Mutations in a minibinder against the outer membrane lipoprotein Blc

Target, bacterial Blc: MQPITAFDLNRYLGKWYEIARIDHSFERGLVQTSAEYSRNDDGTVQVKNRGYNPEKATWKESIGKAKFLGAPTTAALKVSFFGPFYGGYNVVYLDESYENALVIGSNLDYFWLLSRSPAMDAEKYNALMMKAGAMGVDVSKVLKVPQGK

Starting binder: DLKKLLKKVTKAMKKAIKKNSNKDETLKFSIDFEGDTISFSVTPDGNMSASGEGDFDAEDGEPVMAVIRSLWENR

In silico complex, binder last:
Amino acid sequence: MQPITAFDLNRYLGKWYEIARIDHSFERGLVQTSAEYSRNDDGTVQVKNRGYNPEKATWKESIGKAKFLGAPTTAALKVSFFGPFYGGYNVVYLDESYENALVIGSNLDYFWLLSRSPAMDAEKYNALMMKAGAMGVDVSKVLKVPQGK
Amino acid sequence: DLKKLLKKVTKAMKKAIKKNSNKDETLKFSIDFEGDTISFSVTPDGNMSASGEGDFDAEDGEPVMAVIRSLWENR
């Protein structure tokens, strides 16, 4: 799969709700998950992830830093939440309105469906899952994230 | 080399723990690894962070965090 081109970071900034994910330890048990992207003063991208842990009744927040691997018009980045230890962040689908995105990390086991809206109708969701499957994502591993309303 | 990285982290953290008897203060220590300095901090409640200019695989970060947590909890 390939990161999208003609990527405009300024249009990608702001808040994204996590509609679905392949689950990993850093998000396990979290619901109402979101990511917010902004520019840092040094030209890197700030990544602010938030999620609610219903077992502990607490919100969790993680601040990371993302850098483009190459040209900023290709949506291939690396992200770190712990010092100089980086994982991949590749936008592999983004609709023309920048409303919905599919993101693949370092490999196909790291997958997110992001949306500007916390809700997504079933027809749109299923279409995006079909796209993810066509790219090689094992959609049977995908967890739909409760976002409340 | 992950094994060498973990040995350096362990050694530096143990030295830092010996030098800082106040468990209510953030513990800070650094290592030099593959030409880069990596700095670590652990708050009293166990929140850890790192900084540095290196470019290491995120999969190596998890064992590093595990070693730091083990040493912190057993201090």

All structures and binding effects here were predicted by computation; none was measured experimentally.

Candidate 1 carried p.Ile38Ser and was predicted to bind more weakly than the starting binder. Ile38, on the binder's second strand, had rested against target Pro84, and with serine no reliable binding arrangement emerged. A small polar side chain was probably a poor partner for the nonpolar proline ring. The starting binder remained the incumbent.

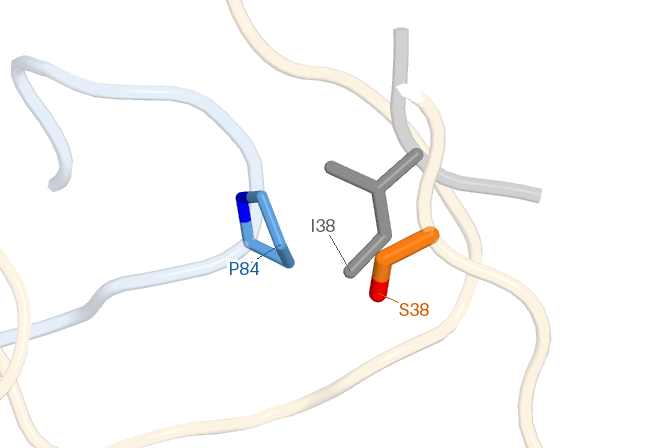
The p.Ile38Ser site beside target Pro84, with the old side chain gray, the new one orange and target residues blue. Dashes in these pictures mark polar contacts in a single prediction; the description keeps to bonds found in a majority of the models.

Candidate 2 combined p.Phe40Tyr, p.Met48Gln and p.Ala58Glu, and predicted binding was far worse. Binder Phe40 had lain against target Phe82, which Met48 only grazed, while Ala58 in the second helix had touched target Tyr86 and shared a backbone hydrogen bond with it. The new complex could not be placed confidently. Added polarity near these rings may have been costly, but no single mutation could be blamed.

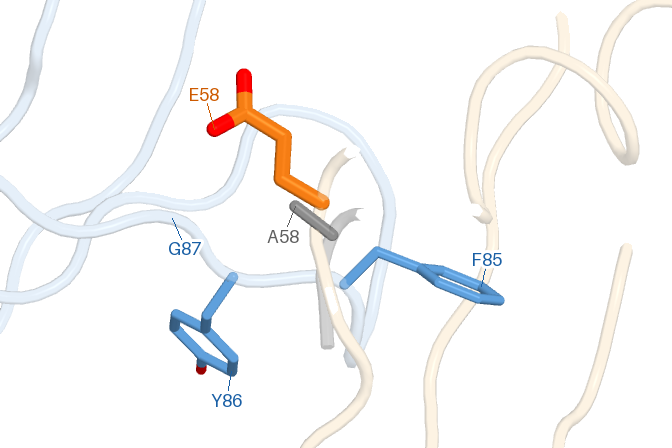
The p.Ala58Glu site with target Phe85, Tyr86 and Gly87.

With p.Gly54Thr, p.Phe56Leu and p.Val64Met, candidate 3 was predicted to bind about as well as the incumbent, which stayed. Leu56 kept the loop's backbone hydrogen bonds to target Pro84 and Tyr86 and its contact with Phe85, but it and binder Ile38 both lost their packing against Pro84. Thr54 remained peripheral. Met64 reached target Phe85 as well as Phe82, and binder Asp55 settled against target Lys78 and Tyr86. Gains and losses may have cancelled.

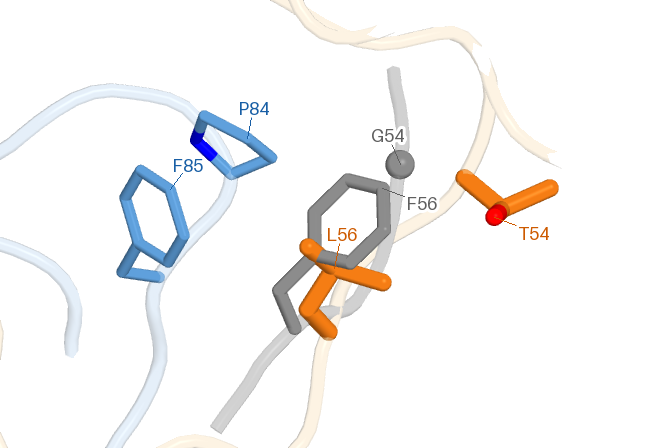
The p.Phe56Leu and p.Gly54Thr sites with target Pro84 and Phe85.

Candidate 4, p.Met65Lys, was predicted to bind more tightly and became the incumbent. Both side chains leaned on target Phe82 from the second helix, so the contacts did not explain the gain. One possibility was that lysine covered the ring with its hydrocarbon stem while its charged tip stayed in water.

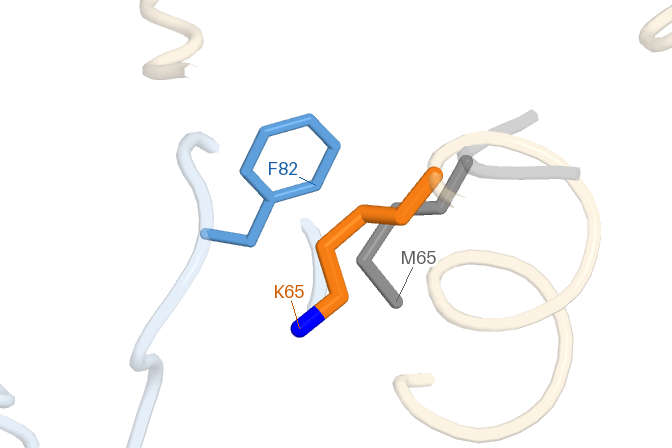
The p.Met65Lys site with target Phe82.

Candidate 5 introduced p.Phe40Asp, p.Ser49Tyr and p.Glu59His and was predicted to bind far more weakly. In the incumbent, Phe40 met target Phe82, Ser49 brushed it, and Glu59 lay against target Tyr110 and hydrogen bonded to it. The candidate had no dependable docking geometry. Replacing an aromatic partner of Phe82 with a charge was a plausible cause, though not an isolated one.

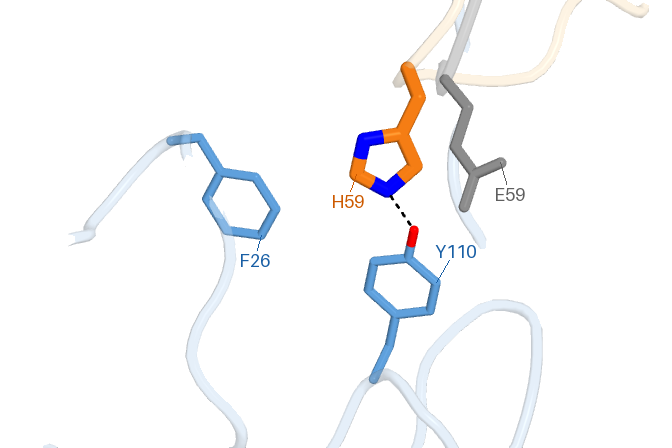
The p.Glu59His site with target Phe26 and Tyr110.

Tighter binding was predicted for candidate 6, p.Phe56Tyr, which took over as incumbent with Lys65 retained. Like phenylalanine, tyrosine nestled against target Pro84 and Phe85 and made backbone hydrogen bonds to Pro84 and Tyr86. The ring evidently still fitted, but no new contact accounted for the benefit of the hydroxyl.

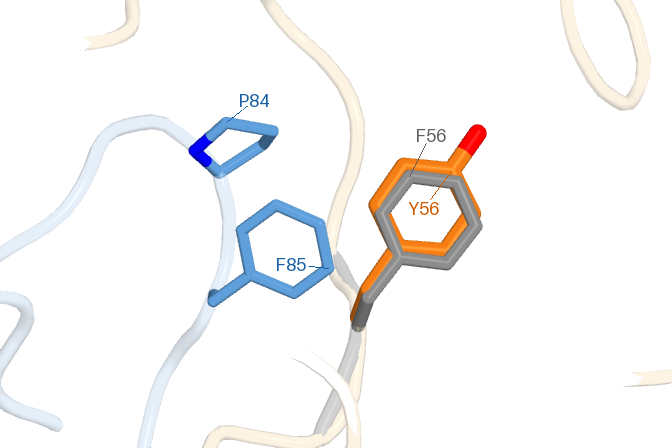
The p.Phe56Tyr site with target Pro84 and Phe85.

Candidate 7 brought together p.Ser51Ile, p.Gly54Asp and p.Ala58Met and was predicted to bind worse. Binder positions 51 and 54 stayed at the margin, near target Pro84. Met58 kept alanine's interactions with target Tyr86 and extended to Phe81 and Gly87, while binder Asp55 also met Tyr86. However, Ile38 came away from target Pro84, and Ala50 lost its backbone hydrogen bond to target Gly83. The extra bulk may have shifted the binder's sheet off the target loop.

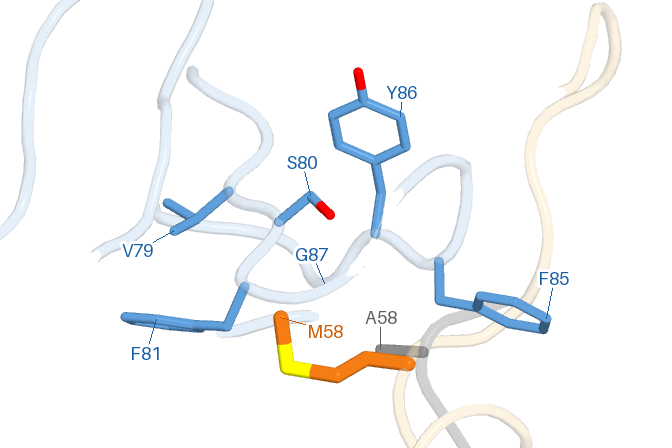
The p.Ala58Met site with target Val79, Ser80, Phe81, Phe85, Tyr86 and Gly87.

In candidate 8, p.Asp45Glu left predicted binding essentially unchanged and was not kept. Neither acidic residue in this binder loop made lasting contact with the target.

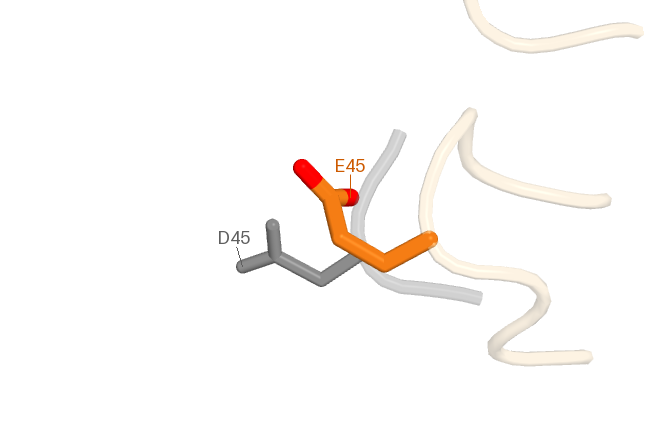
The p.Asp45Glu site, with no target residue near enough to draw.

Candidate 9, bearing p.Met48Val, p.Ala50Leu and p.Asp55Trp, was predicted to bind much worse. On the third strand, Met48 had skimmed target Phe82, and Ala50 had sat against that ring while bonding to the Gly83 backbone. Binder Asp55 had formed a salt bridge with target Lys78. No trustworthy complex was obtained. Crowding by leucine or tryptophan was conceivable, but the three effects could not be separated.

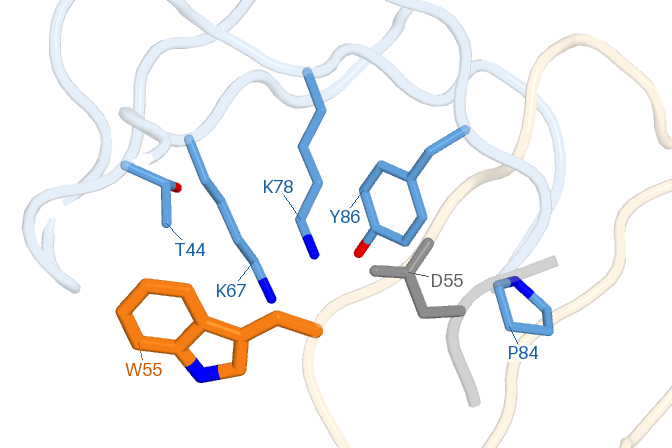
The p.Asp55Trp site, overlaid on the earlier design's pose, with target Thr44, Lys67, Lys78, Pro84 and Tyr86.

Candidate 10 carried p.Asn20Lys and was predicted to bind much like the incumbent, which was retained. This loop position had no persistent target partner before or after gaining a charge.

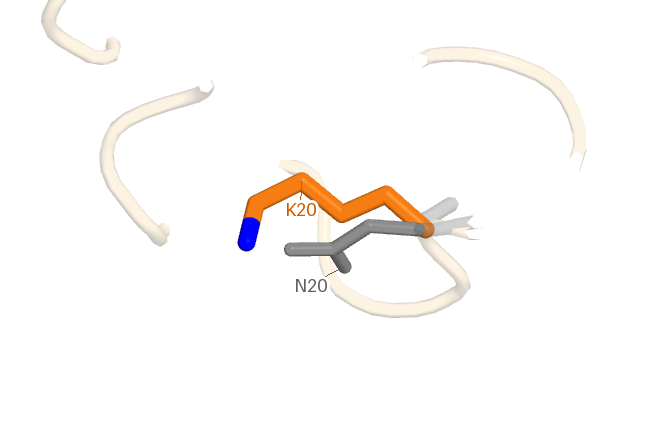
The p.Asn20Lys site, with no target residue within drawing range.

For candidate 11, p.Lys28Thr, predicted binding hardly moved, and the mutation was dropped. Neither lysine nor threonine engaged the target steadily from this position on the first strand.

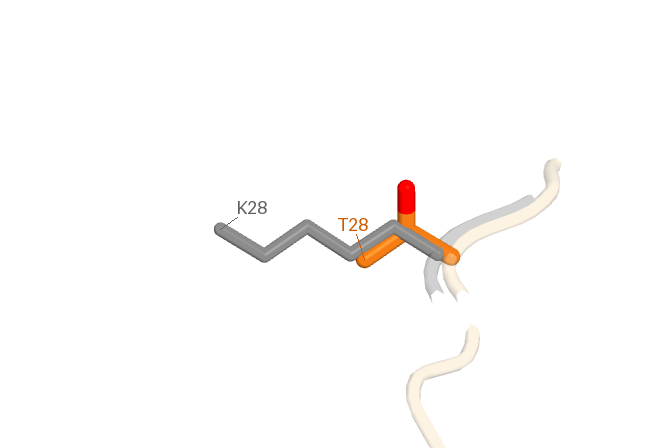
The p.Lys28Thr site, shown without target residues because none lay close.

Candidate 12 had p.Met48Gln alone and was predicted to bind about equally well, leaving the incumbent in place. Glutamine, like methionine, only grazed target Phe82. This tolerance suggested that candidate 2 had suffered mainly from its mutations at 40 or 58, although the background had since changed.

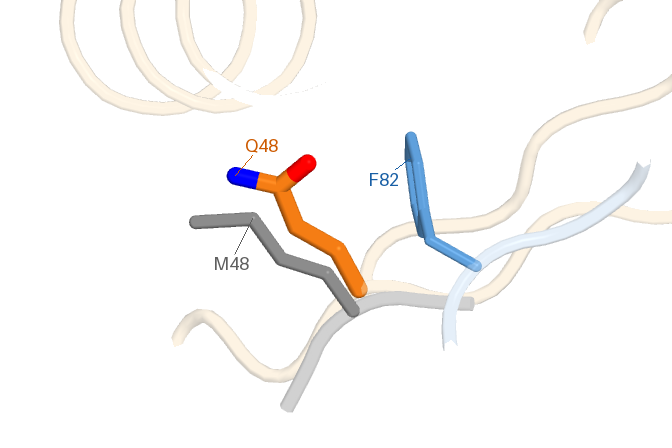
The p.Met48Gln site with target Phe82.

The mutation in candidate 13, p.Ser51Arg, made no appreciable difference to predicted binding and was set aside. Both residues made only glancing contact with target Gly83 and Pro84, so the long arginine probably found room in solvent.

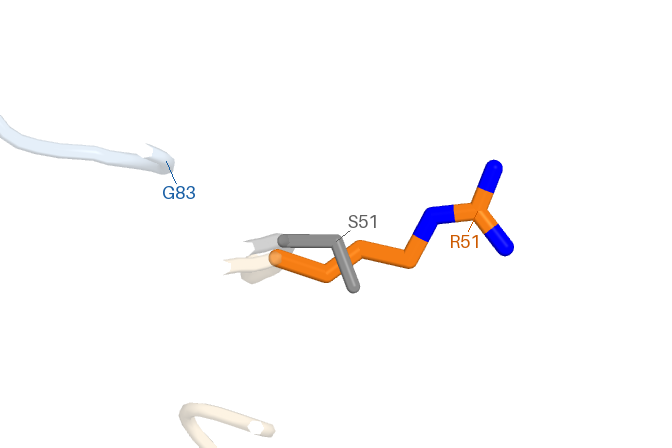
The p.Ser51Arg site with target Gly83.

Candidate 14 added p.Lys7Arg, p.Asp57Pro and p.Pro63Lys and was predicted to bind better, making it the new incumbent. Positions 7 and 63, in the first and second helices, had no steady target contact either way. Pro57 brushed target Phe85 and Tyr86 as aspartate had, and binder Glu59 lost its hydrogen bond to target Tyr110. The contacts therefore offered no explanation. Proline might have stiffened the loop, or removing one might have steadied the helix, but neither was tested alone.

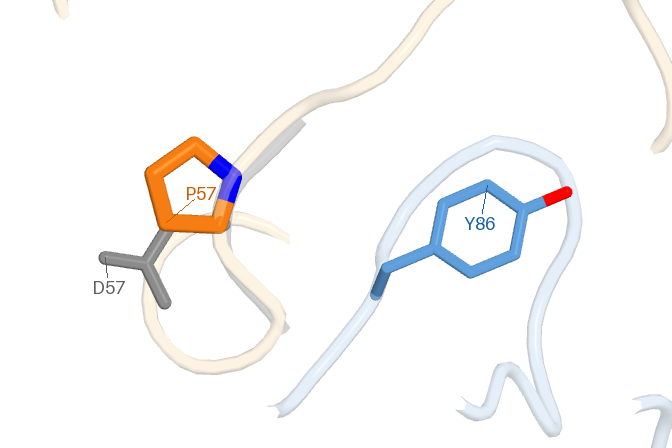
The p.Asp57Pro site with target Tyr86.

Candidate 15, p.Gly52Phe, was predicted to bind more weakly. The loop glycine had just reached target Pro84, whereas phenylalanine pressed against the target's Lys65, Ser80 and Gly83. Binder Ala50 lost its backbone hydrogen bond to Gly83, as in candidate 7, suggesting that the ring made room for itself at the expense of backbone pairing.

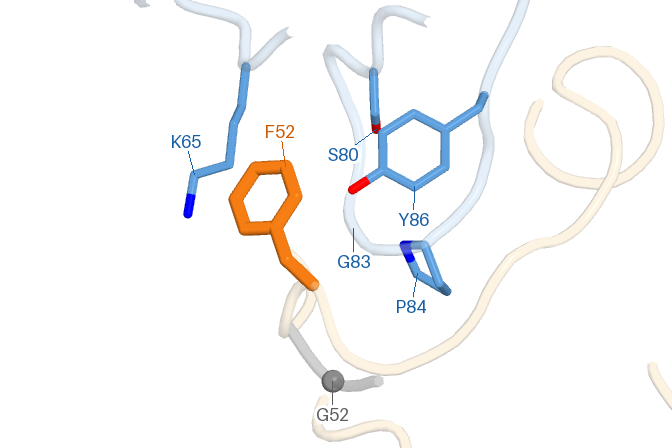
The p.Gly52Phe site, with the old binder overlaid on the new pose, beside target Lys65, Ser80, Gly83, Pro84 and Tyr86.

With p.Gly61Asp, candidate 16 was predicted to bind far worse. Glycine in the second helix had lightly touched target Phe82 and Phe85, and aspartate lay firmly against both. Binder Met48 also closed on Phe82, and Val64 on Phe85. Despite the added contact, burying a carboxylate among nonpolar rings probably carried a heavy cost in lost hydration.

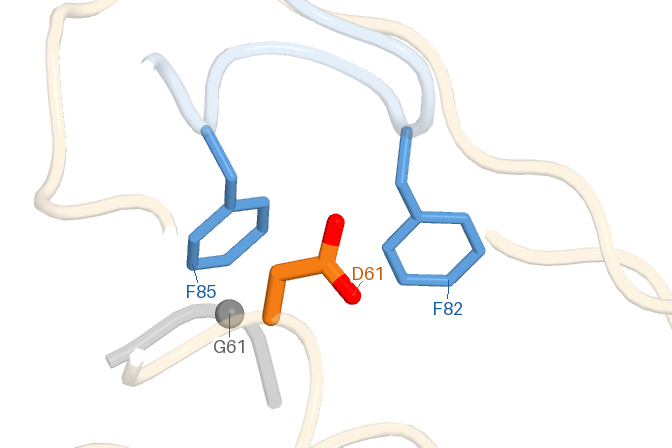
The p.Gly61Asp site with target Phe82 and Phe85.

Candidate 17 carried p.Asp55Asn, was predicted to bind about the same, and was not adopted. The salt bridge to target Lys78 gave way to faint contacts with Lys78, Pro84 and Tyr86, so that charge pair apparently contributed little.

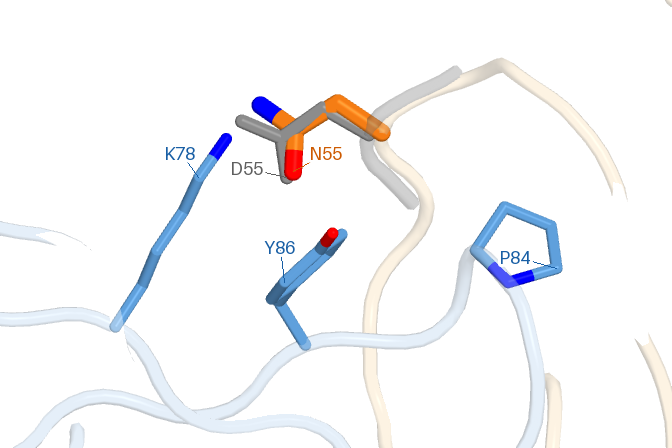
The p.Asp55Asn site with target Lys78, Pro84 and Tyr86.

Candidate 14 was the best design overall, carrying p.Lys7Arg, p.Phe56Tyr, p.Asp57Pro, p.Pro63Lys and p.Met65Lys. It had a confidently modelled interface and was predicted to bind far better than the starting binder.

Final binder: DLKKLLRKVTKAMKKAIKKNSNKDETLKFSIDFEGDTISFSVTPDGNMSASGEGDYPAEDGEKVKAVIRSLWENR

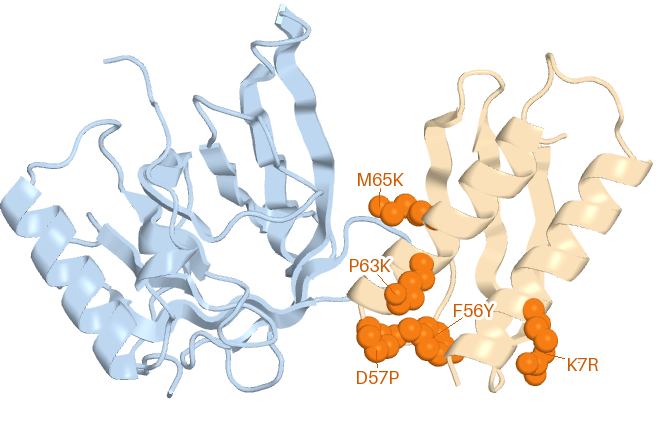
The whole final complex, with the target pale blue, the binder pale orange and side chains differing from the start as orange spheres.

The predictions favored a binder that wrapped the target's Phe82 to Tyr86 loop in largely nonpolar surface while pairing with its backbone. Binder Phe40, Ala50 and Lys65 met target Phe82, Ile38 and Tyr56 covered Pro84, and Leu5, Tyr56 and Asp60 bordered Phe85. Backbone hydrogen bonds joined binder Ala50 to target Gly83, Tyr56 to Pro84 and Tyr86, and Ala58 to Tyr86. Single mutations supported a hydrophobic side chain at binder position 38, tyrosine at 56, lysine at 65 and glycine at 52 and 61. Combined mutations argued, less firmly, for phenylalanine at 40 and alanine at 50 and 58. Positions 48 and 51 tolerated polar replacements, and the salt bridge from 55 appeared dispensable. The things to avoid were a charge buried against both target phenylalanines and bulk that disrupted the Gly83 backbone bond, even when either brought extra contact.